Student: The target is an Asp23/Gls24 family protein from Actinomycetes, possibly just one domain of it: MPLPPPAERGATVIPDRVVARIATRVARTALARRAAPPRGGHPEAVAPPDASAATRGGTTRLHLAVDLPYPTDIPGVSLDIQRDVAERVTELTGLPVTEVTVTVRRLVPKAGFARGRVQ

The starting nanobody, numbered sequentially along its chain, is: QVQLVESGGGLVQAGGSLRLSCAASGRSISDYAIGWFRQAPGKEREIVGAIIPALNILYYADSVRGRVTISRDYAQNTVYLQMNSLKPEDTAVYYCAAAGLRYADGMGLREAYAYWGQGTQVTVSS

How does it sit on the target?

Tutor: It has no reliable placement. All structures and binding changes here are computed, and none is confirmed by measurement. We compare each nanobody mutant with the parent sequence, meaning the best design so far.

Student: With no contacts to go on, explain briefly how p.Pro53Leu in CDR2 changes binding.

Tutor: It erodes predicted binding. The mutant also lacks a settled position, so contacts cannot explain why.

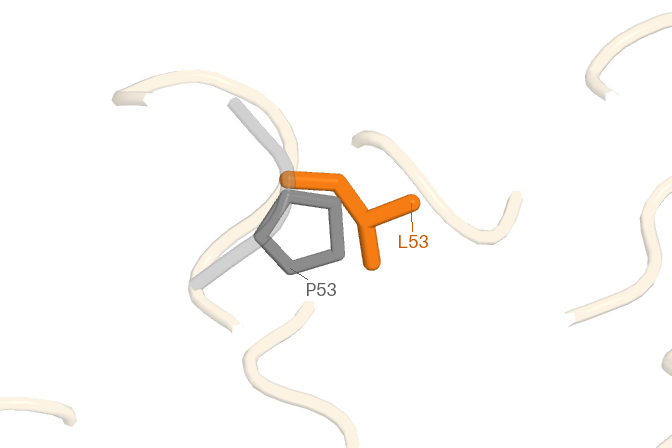
The p.Pro53Leu edit, with old side chain gray and new orange; target residues, blue in close-ups, are too distant to appear. Dashes in these pictures mark polar contacts in a single prediction; some don't hold up in repeat predictions, and the text doesn't count them.

Student: Is a mutant with p.Leu55Thr in CDR2, plus p.Asp105Gly and p.Leu109Gln in CDR3, better, worse or the same? Their starting contacts are unknown too.

Tutor: Worse, by prediction. Its placement stays uncertain, and no single edit can be blamed.

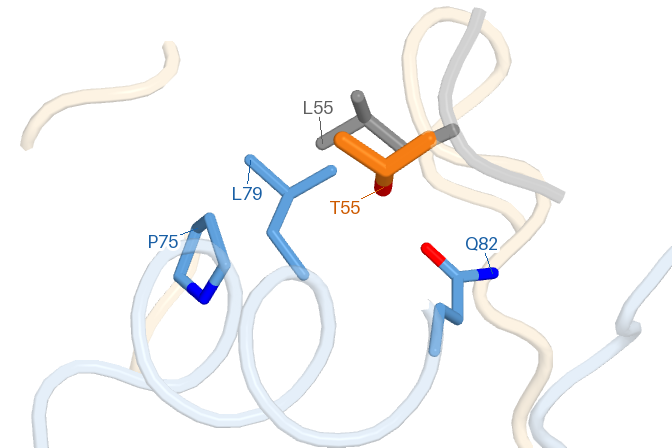
The p.Leu55Thr edit with target Pro75, Leu79 and Gln82.

Student: Say what p.Leu55Pro and p.Leu58Trp in CDR2, with p.Gly108Asp in CDR3, do to this unplaced parent's interaction.

Tutor: They loosen the modelled interaction, again without a dependable pose to interpret. We keep the starting sequence.

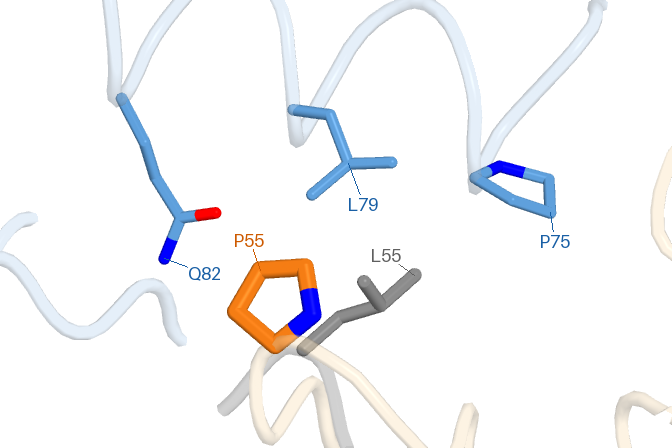
The p.Leu55Pro edit with target Pro75, Leu79 and Gln82.

Student: Gly108 has no established partner. How does p.Gly108Met change binding?

Tutor: It boosts predicted binding and gives us a new parent sequence. The nanobody now has a credible position, with Met108 resting against target Tyr70 and Leu107. A flexible, nonpolar side chain probably fills space that glycine cannot.

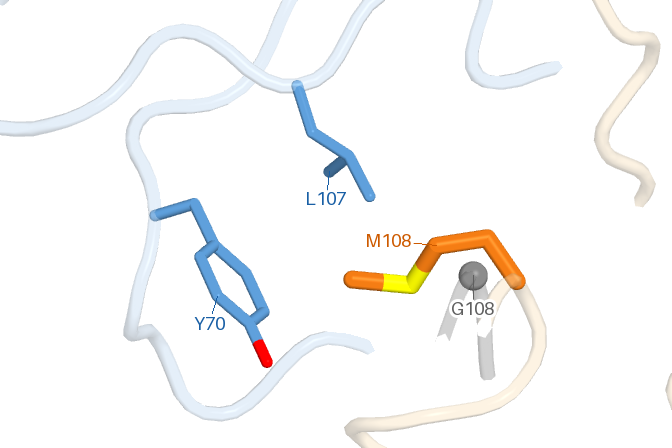
The p.Gly108Met edit with target Tyr70 and Leu107.

Student: Nanobody Leu109 now grazes target Tyr70. Is p.Leu109Gln alone better, worse or the same?

Tutor: Worse in the prediction, and the placement becomes uncertain again. Such a light contact hardly explains that, though leucine may help support this parent's loop.

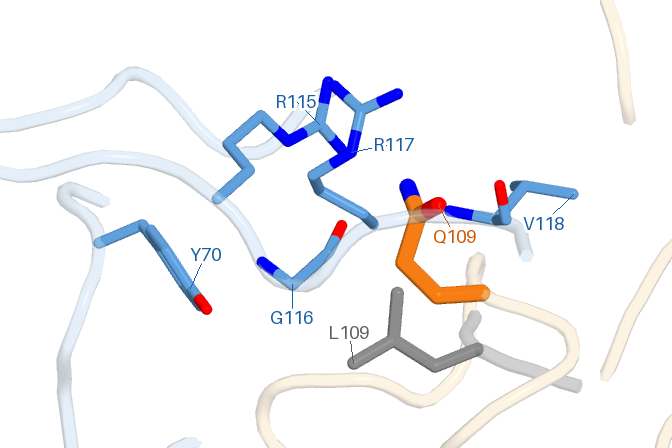
The p.Leu109Gln edit with target Tyr70 and Arg115 through Val118.

Student: Nanobody Asp105 lightly brushes target Tyr70, Thr72, Ile74 and Pro75. What does p.Asp105Asn do?

Tutor: It tightens the computed interaction and joins the parent sequence. Asn105 hydrogen-bonds to the backbone of target Thr72 and Ile74 and lies against Asp73 and Pro75. Its amide can donate hydrogen bonds, which charged aspartate cannot, and shedding a negative charge beside target Asp73 may also help.

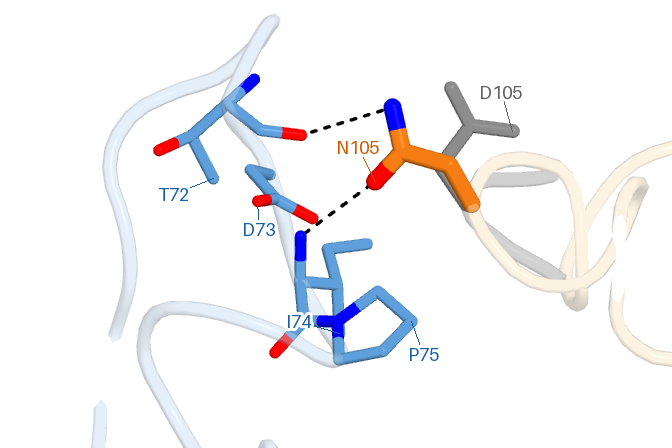
The p.Asp105Asn edit with target Thr72, Asp73, Ile74 and Pro75.

Student: In this parent, Leu109 skims target Tyr70 and Val118. How does p.Leu109Gln change binding here?

Tutor: It erodes predicted binding. Gln109 hydrogen-bonds to target Tyr70, but nanobody Leu55 loses its packing with target Leu79, and nanobody Asn105 with target Pro75. In this setting, the new bond apparently fails to offset those losses.

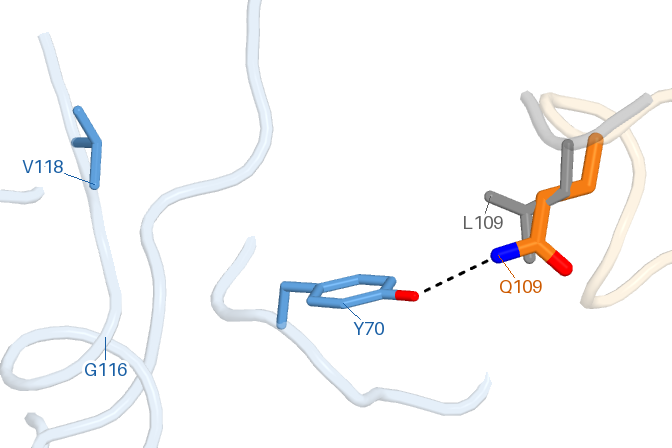
The p.Leu109Gln edit with target Tyr70, Gly116 and Val118.

Student: Take p.Gly100Arg, p.Tyr103Asp and p.Arg110Ile, at CDR3 positions without persistent target contacts. Better, worse or the same?

Tutor: Worse, as modelled. The replacements make no lasting contacts either, so any effect is presumably indirect, perhaps through loop shape.

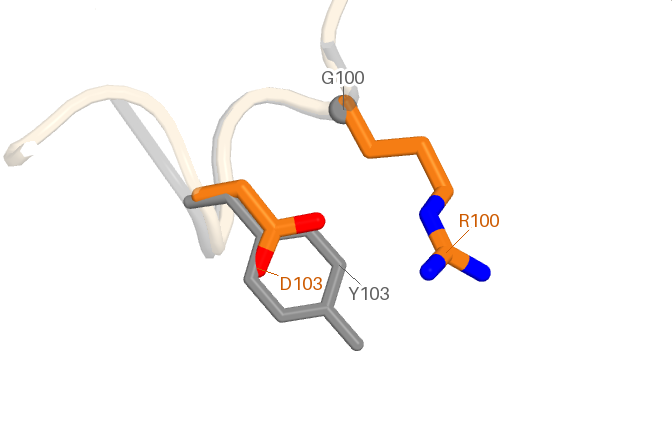
The p.Gly100Arg and p.Tyr103Asp edits, with no target residue near enough to draw.

Student: In CDR2, Ile52 just reaches target Pro75. Asn56 lies against target Thr101 and Leu58 against Thr101 and Thr103, while their backbones pair with target Val102 and, for Leu58, Val104. Say what p.Ile52Pro, p.Asn56Met and p.Leu58Tyr do.

Tutor: They greatly loosen the predicted interaction, and no reliable pose remains. That backbone pairing along a target strand needs precise geometry. Proline could distort the loop, or the larger side chains could crowd the strand, but this mutant cannot separate those possibilities.

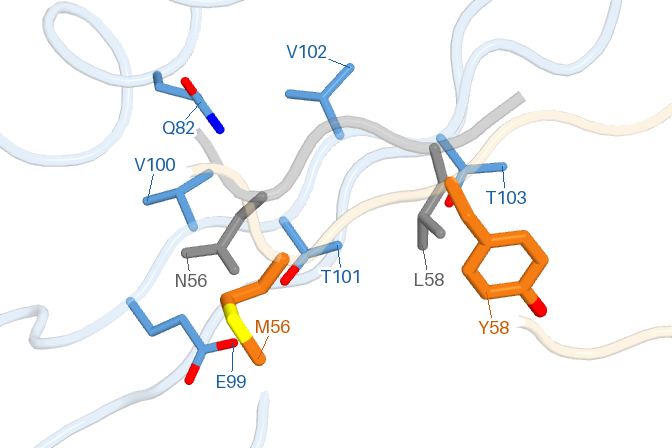
The p.Leu58Tyr and p.Asn56Met edits, laid onto the earlier design's pose, with target Gln82 and Glu99 through Thr103.

Student: Ala33 in CDR1 has no regular partner. Nanobody Leu55 meets target Leu79 and hydrogen-bonds through its backbone to Gln82, while nanobody Met108 nestles against target Tyr70, Ile74 and Leu107. How do p.Ala33Val, p.Leu55Ile and p.Met108Pro change binding?

Tutor: They sharply erode predicted binding and leave the placement unresolved. Proline removes methionine's reach and constrains the backbone, making it a plausible cause, although the other edits may contribute.

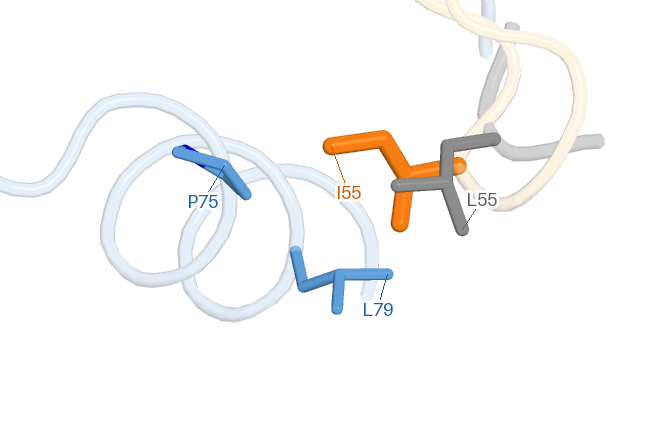
The p.Leu55Ile edit with target Pro75 and Leu79.

Student: Nanobody Tyr103 keeps no steady hold on the target. Is p.Tyr103Asp alone better, worse or the same?

Tutor: Far worse by prediction, with no trustworthy pose. Target contacts do not explain it. This parent's CDR3 may depend on the aromatic ring, or accommodate the added charge poorly.

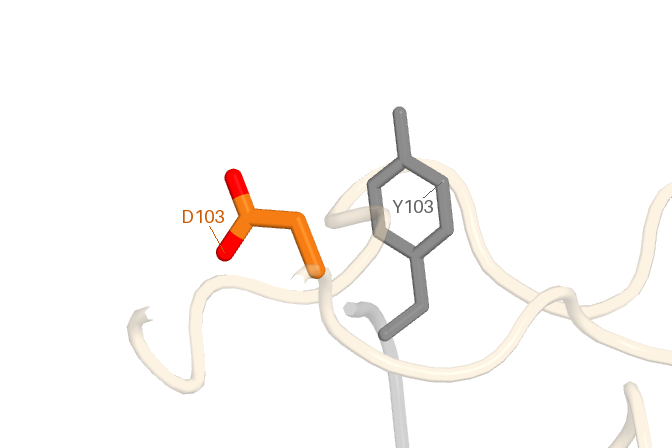
The p.Tyr103Asp edit, laid onto the earlier design's pose, with no target residue near enough to draw.

Student: Ser28 in CDR1 also lacks a consistent partner. What does p.Ser28Thr do?

Tutor: Nothing notable; the modelled interaction holds. Threonine is a similar residue and likewise stays out of the interface. The parent sequence is unchanged.

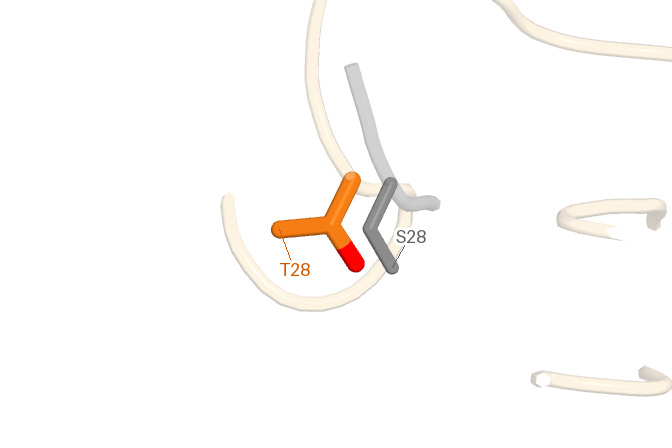
The p.Ser28Thr edit, with no target residue near enough to draw.

Student: Nanobody Met107 brushes target Ile74, Leu109 grazes target Tyr70 and Val118, and Arg110 has no stable contact. How do p.Met107Phe, p.Leu109Gln and p.Arg110Ile change binding?

Tutor: They boost predicted binding, and all are carried forward. Phe107 lightly touches target Ile74 and Val104, while Gln109 and Ile110 have no steady partners. Nanobody Asn105 gains packing with target Ile74. Nanobody Met108 trades target Tyr70 for Val104, and nanobody Tyr59 loses target Val104 and Leu107.

CDR3 may be settling differently on this nonpolar patch. No edit earns individual credit, but the cost of Gln109 evidently can be offset or avoided in other company.

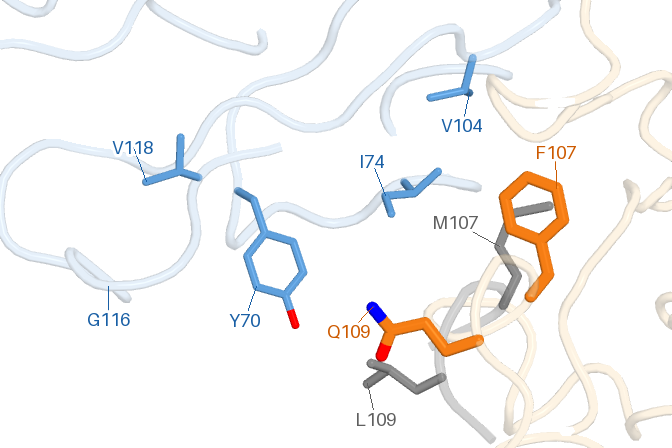
The p.Met107Phe and p.Leu109Gln edits with target Tyr70, Ile74, Val104, Gly116 and Val118.

Student: Arg102 in CDR3 makes no lasting target contact. Is p.Arg102Ser better, worse or the same?

Tutor: About the same, as computed. Serine finds no partner either, suggesting that the charge matters little here. The parent keeps arginine.

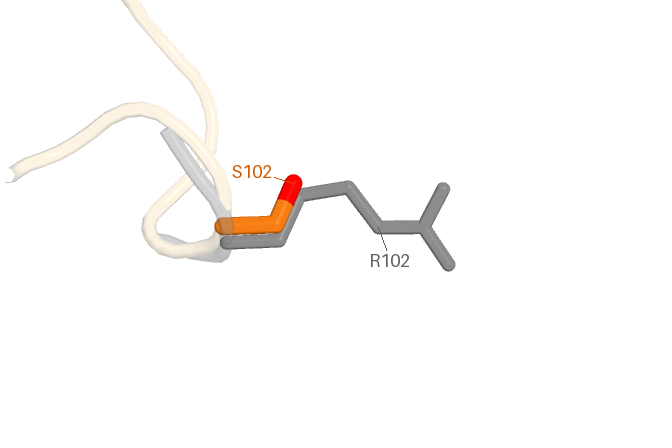
The p.Arg102Ser edit, with no target residue near enough to draw.

Student: Say what p.Ala99Leu, p.Arg102Ser and p.Tyr103Asp do together. None of the old CDR3 residues steadily engages the target.

Tutor: They tighten the predicted interaction, and all enter the parent sequence. The new residues make no steady contacts, but Ile57 in CDR2 now rests against target Pro75, suggesting an indirect adjustment. Asp103 was very costly alone in an earlier parent, so its effect seems to depend on the surrounding sequence.

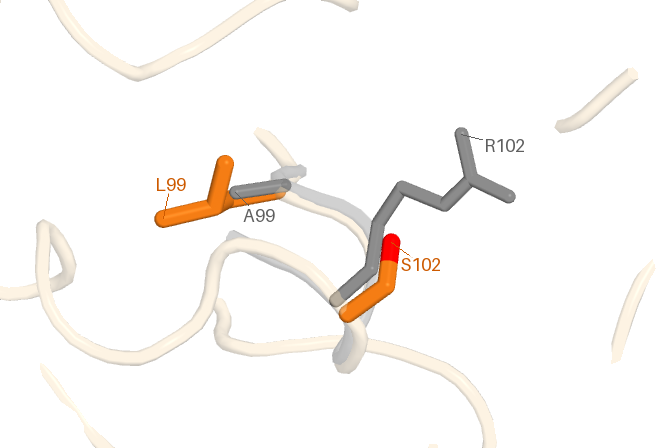
The p.Ala99Leu and p.Arg102Ser edits, with no target residue near enough to draw.

Student: Which design is best overall?

Tutor: That last mutant, which has a confidently modelled interface and is predicted to bind far better than the start. It carries p.Ala99Leu, p.Arg102Ser, p.Tyr103Asp, p.Asp105Asn, p.Met107Phe, p.Gly108Met, p.Leu109Gln and p.Arg110Ile: QVQLVESGGGLVQAGGSLRLSCAASGRSISDYAIGWFRQAPGKEREIVGAIIPALNILYYADSVRGRVTISRDYAQNTVYLQMNSLKPEDTAVYYCAALGLSDANGFMQIEAYAYWGQGTQVTVSS

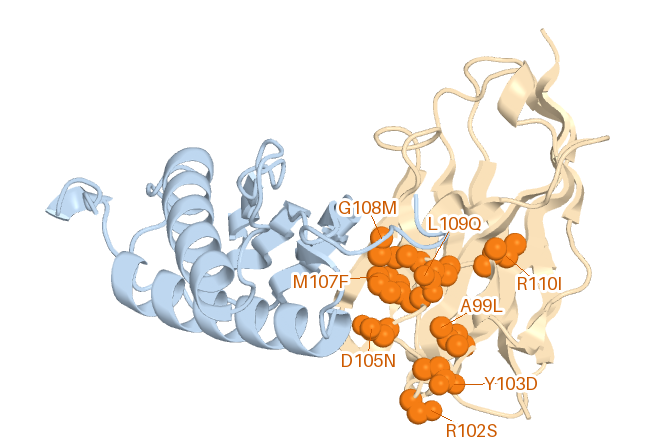
The whole final complex, target pale blue and nanobody pale orange, with side chains that differ from the start as orange spheres.

Student: What does this target want from a binder?

Tutor: The predictions favor a CDR2 that pairs with the target's strand, using the backbones of nanobody Asn56 and Leu58 against target Val102 and Val104. The small polar Asn56 also hydrogen-bonds to target Gln82, Glu99 and Thr101. Nonpolar side chains supply the packing: nanobody Leu58 covers target Thr101 and Thr103, framework Tyr60 meets Thr103, and nanobody Leu55 and Ile57 lie along the target's helix at Pro75, Ser78 and Leu79.

In CDR3, they favor a neutral amide at 105 for the backbone of target Thr72 and Ile74, and a long nonpolar side chain at 108 for target Val104 and Leu107. These have the clearest support, since each helped as a single edit.

They argue against aspartate at nanobody 105 and glycine at 108 and, less certainly, against prolines or added bulk at the CDR2 contacts, or proline at 108. Nanobody positions 103 and 109 call for caution despite their scant target contact, because changes there fared well only alongside other CDR3 edits.